The target is Protein yippee-like.

Target sequence: MGKEFQEYLNCSQIYACEVCKAHLTSQSQLISKTFSGRFGRAFLFKTVINSKLGNPEEKILLSGLYIVRDLFCKSCDLLIGWKYDKAYEESQKYKEGKFILERNQIIKLEWDT

Starting minibinder sequence: GLKFSGNRATFVLPATEGALKRIPRIVAQARKALEELLSDYSPEERKRLVDNMAKRLEFALKIYVKNGISVTIIVEAVRNMVEFRLLN

Co-folded model of the target and the binder:
Amino acid sequence: MGKEFQEYLNCSQIYACEVCKAHLTSQSQLISKTFSGRFGRAFLFKTVINSKLGNPEEKILLSGLYIVRDLFCKSCDLLIGWKYDKAYEESQKYKEGKFILERNQIIKLEWDT
Amino acid sequence: GLKFSGNRATFVLPATEGALKRIPRIVAQARKALEELLSDYSPEERKRLVDNMAKRLEFALKIYVKNGISVTIIVEAVRNMVEFRLLN
Repeated sequence: MGKEFQEYLNCSQIYACEVCKAHLTSQSQLISKTFSGRFGRAFLFKTVINSKLGNPEEKILLSGLYIVRDLFCKSCDLLIGWKYDKAYEESQKYKEGKFILERNQIIKLEWDT
Repeated sequence: GLKFSGNRATFVLPATEGALKRIPRIVAQARKALEELLSDYSPEERKRLVDNMAKRLEFALKIYVKNGISVTIIVEAVRNMVEFRLLN
């Protein structure tokens, strides 16, 4: 069996793993830039590829009660953010199924062709 | 690397007889730990955040106890985040 399959995004604006440059998501998937994470600013996205999830954990964050899973780059194991599996509070439900990427763990790549 | 400074407190709530009666004490201990972790906040904002997080903790602990599930509560700061982790 060969190396793991790695997906590539065919978009003009891509967010990639800061360390290994694997494609993670695109600008079109961005929901919000006004989050905070472990390493400073964080961005909320609809979908993320080339990633793997840790075990679910119930957590109480300053914003609410959640079930989350740590999110890692599949290629290099960098901790890149988390996924919201469940948000118990109504005001936070829009986060369910969505992904946080830490700004300092990603880099934006742009294509003009 | 991510580095933890040792700002962590751990509490255990076994799902045994009388567990519901122990919740207020555990929440009070968690409040004290959380207040120390939020010492850089203004007193007014710290009180609001601590009160909100304590209410959420009490809610979650009641559910665990009612379902007969023992839970470990970790209160910690991870650089720019403060959180309760609930492990069972």

Every effect reported here is computed from a predicted structure, with nothing measured.

## Variant 1: N80E

What does N80E do in a binder loop?

Prediction: It comes out behind the starting design. Asparagine only grazes the target's G37 to G40 loop, and glutamate does little more, brushing S36, G37, R38 and G40. Such faint contacts do not explain the setback.

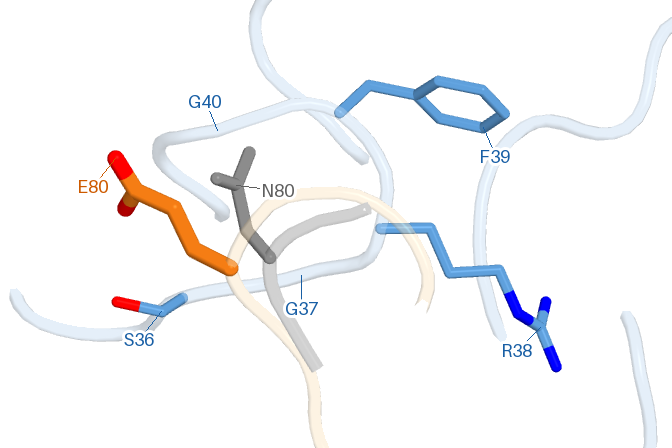
N80E near target S36, G37, R38, F39 and G40, with the old side chain gray, the new one orange and target residues blue. Throughout, dashed lines are the polar contacts of just the one model drawn; the description keeps to bonds found in a majority of the models.

## Variant 2: L49H

How does L49H fare in the binder's second helix?

Prediction: It comes out ahead and becomes the running best. Both side chains rest against target L62, so the contacts offer no clear reason. Histidine may suit this spot by covering the leucine with its ring while offering polar edges to water.

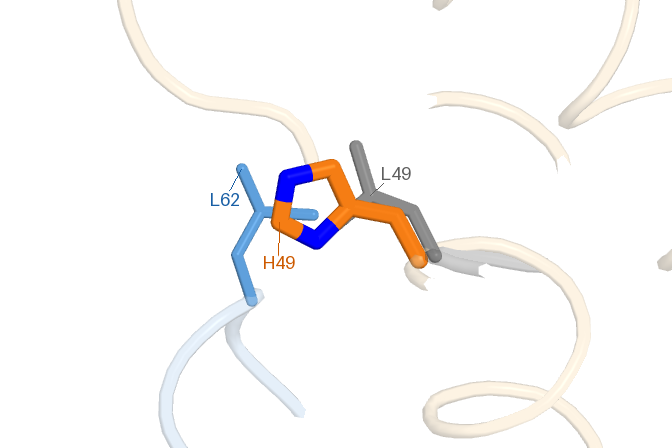
L49H beside target L62.

## Variant 3: Y41W

What happens when Y41W enlarges an aromatic ring in a binder loop?

Prediction: The substitution is computed to be unfavorable. Tyrosine hardly reaches target L62, whereas tryptophan lies against it. Binder M53 and V82 gain contacts with target L61 and L62, respectively, but binder L87 leaves target E57. The larger ring may shift the fit at the strand end's expense.

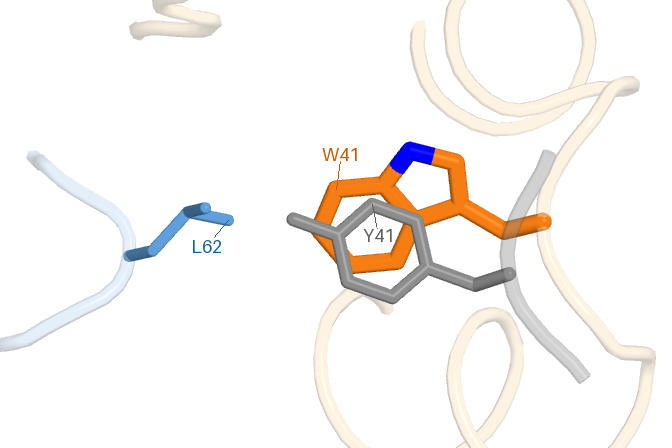
Y41W beside target L62.

## Variant 4: H49L+M81V

What comes of H49L+M81V, in the binder's second helix and fourth strand?

Prediction: The pair falls far behind the running best. Binder position 49 still meets target L62. Methionine at 81 reaches target G37, R38, L61 and W82, while the shorter valine keeps only G37 and R38. Undoing L49H gives up its predicted gain, and losing the hydrophobic L61 and W82 contacts probably adds to the cost.

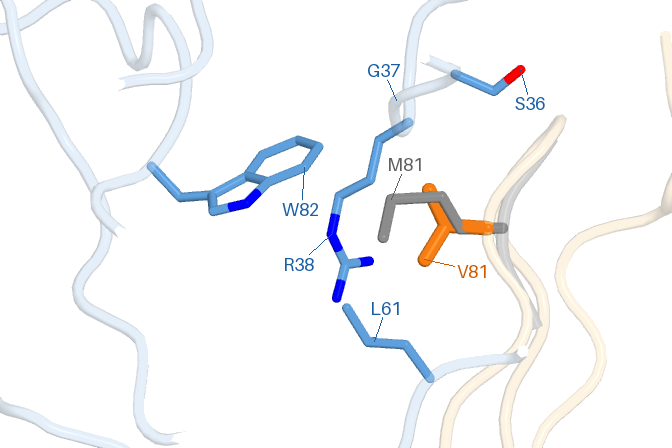
M81V with target S36, G37, R38, L61 and W82.

## Variant 5: F59K

How does the binder's second helix respond to F59K?

Prediction: This is computed to be strongly unfavorable. Phenylalanine covers target L65, but lysine finds no lasting partner. Binder R56 also loses its hydrogen bonds to the backbone of target L62 and S63, suggesting that the ring both shields a nonpolar patch and helps position the nearby arginine.

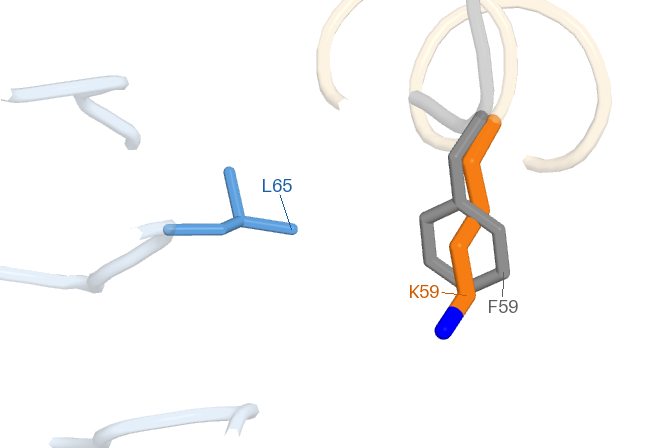
F59K beside target L65.

## Variant 6: L86Y

What does L86Y do on the binder's fourth strand?

Prediction: It lands far behind. Leucine sits against target E58 and I60, and its backbone hydrogen-bonds to that of E58. With tyrosine, the binder cannot be placed reliably. The ring may be too bulky, though there are no trustworthy new contacts to confirm it.

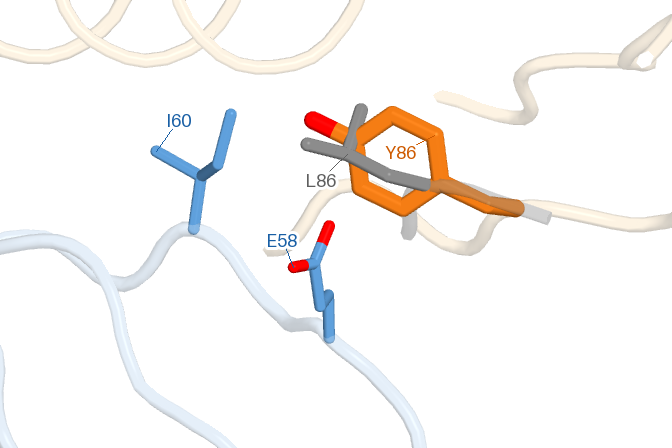
L86Y with target E58 and I60.

## Variant 7: M53F+V82N

How does M53F+V82N fare across the binder's second helix and fourth strand?

Prediction: Together they are strongly unfavorable. Binder M53 normally nestles against target I60 and L62, while binder V82 skims I60, L61 and L62. The variant's position on the target is uncertain. A rigid ring could crowd this hydrophobic patch, or a polar amide could suit it poorly, and the two effects cannot be separated.

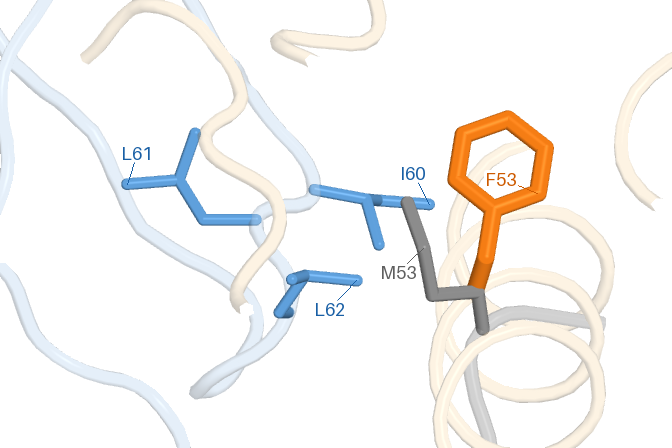
M53F with target I60, L61 and L62, the variant overlaid on the earlier design's pose.

## Variant 8: M81R

What if M81R puts a charge on the binder's fourth strand?

Prediction: The variant comes out behind. Arginine retains methionine's contacts with target G37, L61 and W82, but loses R38 and brings its positive charge close to target K59. It appears to have the necessary reach, with repulsion a likely penalty.

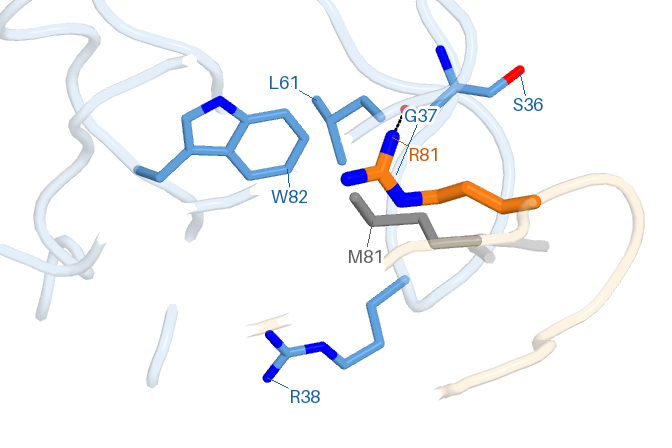
M81R with target S36, G37, R38, L61 and W82.

## Variant 9: M53F+F84S

What follows from M53F+F84S, also in the binder's second helix and fourth strand?

Prediction: The pair trails the running best by a wide margin. Both original side chains touch target I60, with binder M53 also reaching L62 and binder F84 pairing with the I60 backbone. No dependable arrangement emerges for the variant. Disturbed packing around I60 is plausible, but either substitution could be responsible.

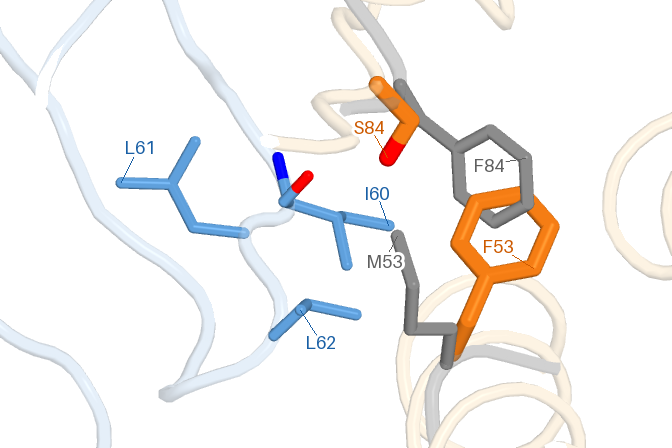
M53F+F84S with target I60, L61 and L62, the variant overlaid on the earlier design's pose.

## Variant 10: E83D

What does E83D do by shortening an acidic side chain on the binder's fourth strand?

Prediction: It is computed to be strongly unfavorable. Aspartate keeps the salt bridge to target K59, but leans on target L61 instead of lying along the lysine. Binder R56 loses its hydrogen bond to the target S63 backbone. Glutamate's length seems to matter beyond its charge, although these modest changes only partly explain so large a drop.

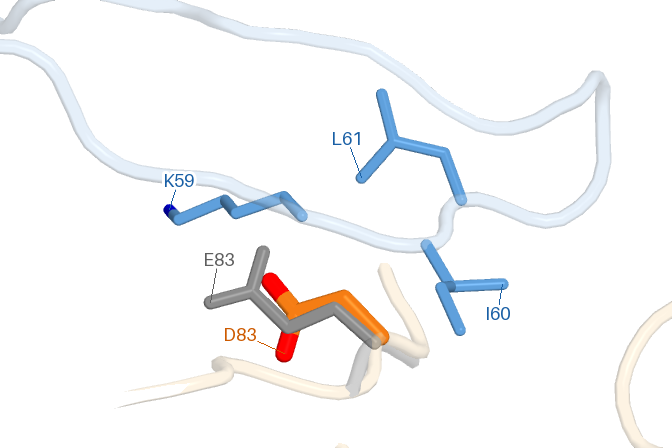
E83D with target K59, I60 and L61.

## Variant 11: V78Q

How does V78Q fare on the binder's third strand?

Prediction: It comes out about level and is not carried forward. Glutamine touches target R38 as valine does, and binder M53 picks up target L61. The position seems to accept either a polar or a nonpolar side chain.

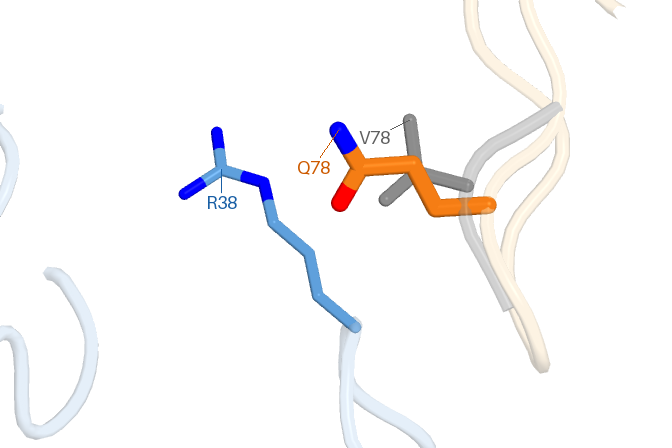
V78Q beside target R38.

## Variant 12: L57Q

What happens with L57Q in the binder's second helix?

Prediction: The design drops far behind. Leucine presses against target I60, and with glutamine the complex has no reliable geometry. Burying a polar amide against isoleucine, whose side chain offers no hydrogen bonds, is the likely cost.

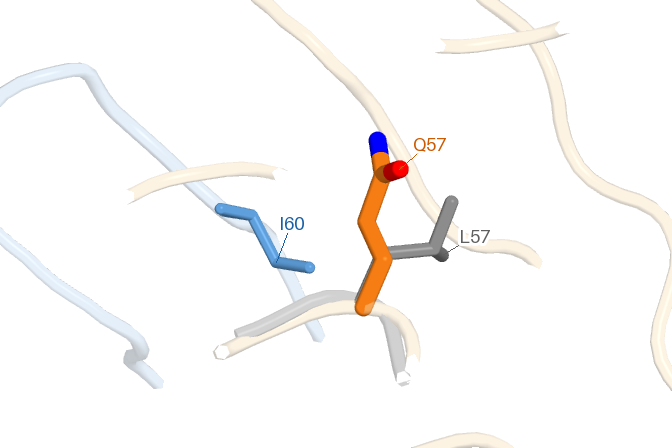
L57Q beside target I60, the variant overlaid on the earlier design's pose.

## Variant 13: Y41V+R79G

What does Y41V+R79G do by trimming two binder loop residues?

Prediction: It makes little difference, and the running best stands. Valine gives up tyrosine's light touch on target L62. Arginine lies against target R38 and F39, whereas glycine merely brushes R38.

Binder N80 gains a backbone hydrogen bond with target R38, and binder V82 meets target L62. Meanwhile, binder R56, L86 and L87 lose their links to target S63, I60 and E57, respectively. The gains and losses may cancel.

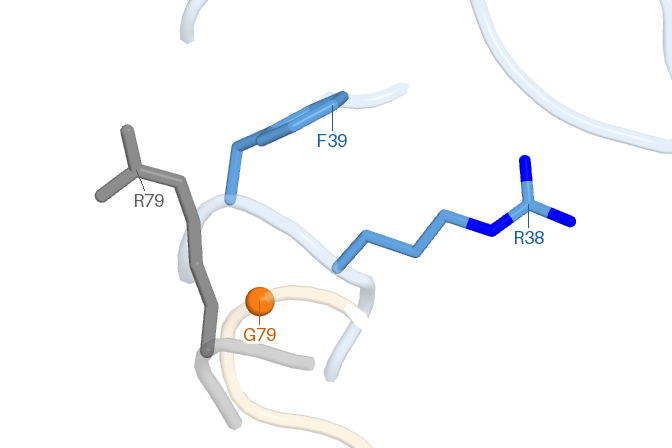
R79G with target R38 and F39.

## Variant 14: I63R

How does the binder's second helix respond to I63R?

Prediction: The substitution is computed to be favorable and joins L49H in the running best. Isoleucine has no consistent target contact, but arginine forms a salt bridge with target E58 and rests against Y88. Its length and charge probably bring these partners within reach. Binder L38 also meets target L62, binder M53 meets target L61, and binder R56 hydrogen-bonds to the L61 backbone.

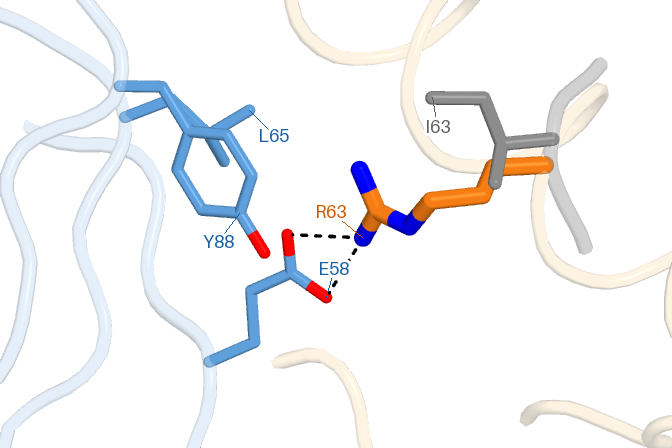
I63R with target E58, L65 and Y88.

## Variant 15: L86N

What does L86N do on the binder's fourth strand?

Prediction: It comes out far behind. Asparagine loses leucine's packing against target E58 and I60, along with the backbone bond to E58. Binder V82 now pairs with target I60 and binder F84 touches target E58, suggesting that the strand has slipped along its partner. Binder M53, R56 and R79 also lose packing against target L61, E89 and F39, respectively.

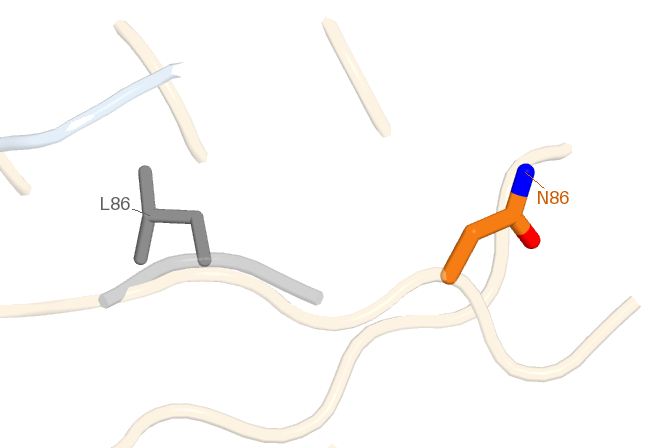
L86N with the old binder overlaid on the new pose and no target residue near enough to draw.

## Variant 16: R79G+F84I

What comes of R79G+F84I, in a binder loop and the fourth strand?

Prediction: The pair comes out ahead, and both substitutions enter the running best. Glycine trades arginine's packing against target R38 and F39 for a glancing contact with R38. Isoleucine preserves phenylalanine's packing and backbone bond with target I60.

Binder N80 gains a backbone bond to target R38, while binder R56 loses its bond to target L61 and binder L86 leaves target I60. The N80 bond also appears with Y41V+R79G, which comes out level, so it is no sure explanation. Neither substitution can be credited alone.

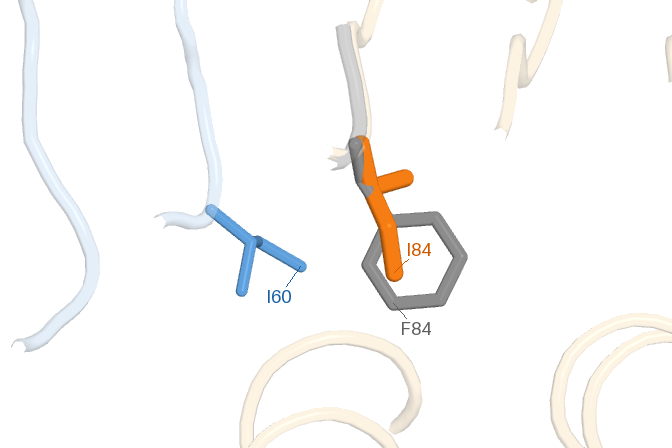
F84I beside target I60.

## Variant 17: I84N

How does I84N fare on the binder's fourth strand?

Prediction: It is computed to be strongly unfavorable. Isoleucine engages target I60 through both backbone and side chain, while asparagine leaves the binder's placement unresolved. Since asparagine could make the same backbone bond, the missing hydrophobic surface is the more likely cause.

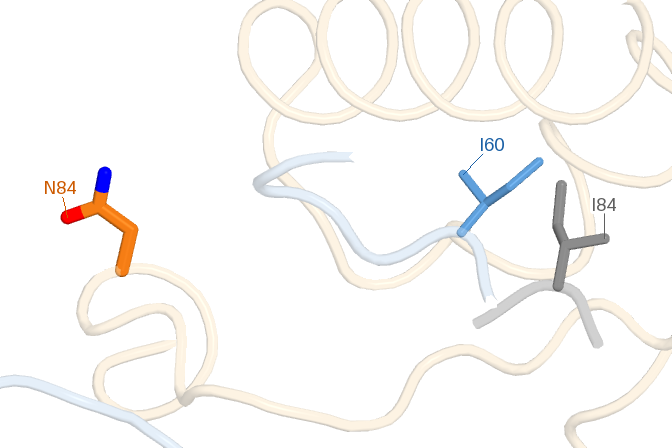
I84N beside target I60, the variant overlaid on the earlier design's pose.

## What the predictions favor

The best design overall carries L49H+I63R+R79G+F84I. It comes out far ahead of the start in the prediction, with a confidently modelled interface.

Final sequence: GLKFSGNRATFVLPATEGALKRIPRIVAQARKALEELLSDYSPEERKRHVDNMAKRLEFALKRYVKNGISVTIIVEAVGNMVEIRLLN

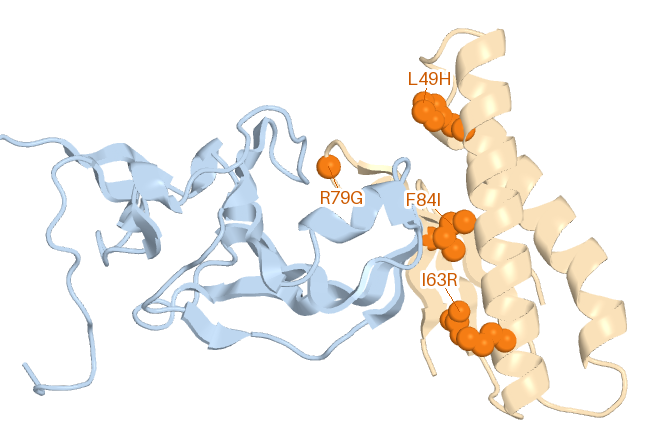
The final complex, with the target pale blue, the binder pale orange and side chains that differ from the start as orange spheres.

The predictions favor a binder strand that pairs with the target backbone at E58 and I60, alongside a helix that covers the target's hydrophobic I60, L62 and L65. On the binder strand, that means a hydrophobic residue such as isoleucine or phenylalanine at 84, leucine at 86, and a long, uncharged methionine at 81 to reach target L61 and W82. On the binder helix, L57 and F59 supply nonpolar cover, as does M53, which is never varied alone. Histidine is preferred to leucine at 49.

Around this core, the favored design uses long side chains of complementary charge. Binder R63 pairs with target E58, and binder E83 with target K59. Binder R56 and R85 form modelled salt bridges with target E89 and E57, respectively, though no variant tests them directly.

Binder position 78 accepts glutamine, and 79 accepts glycine in both combinations tried. The changes to avoid for predicted binding are polar replacements at binder 57, 59, 84 or 86, tyrosine at 86, tryptophan at 41, glutamate at 80, a shorter acid at 83, and a positive charge or probably a short side chain at 81.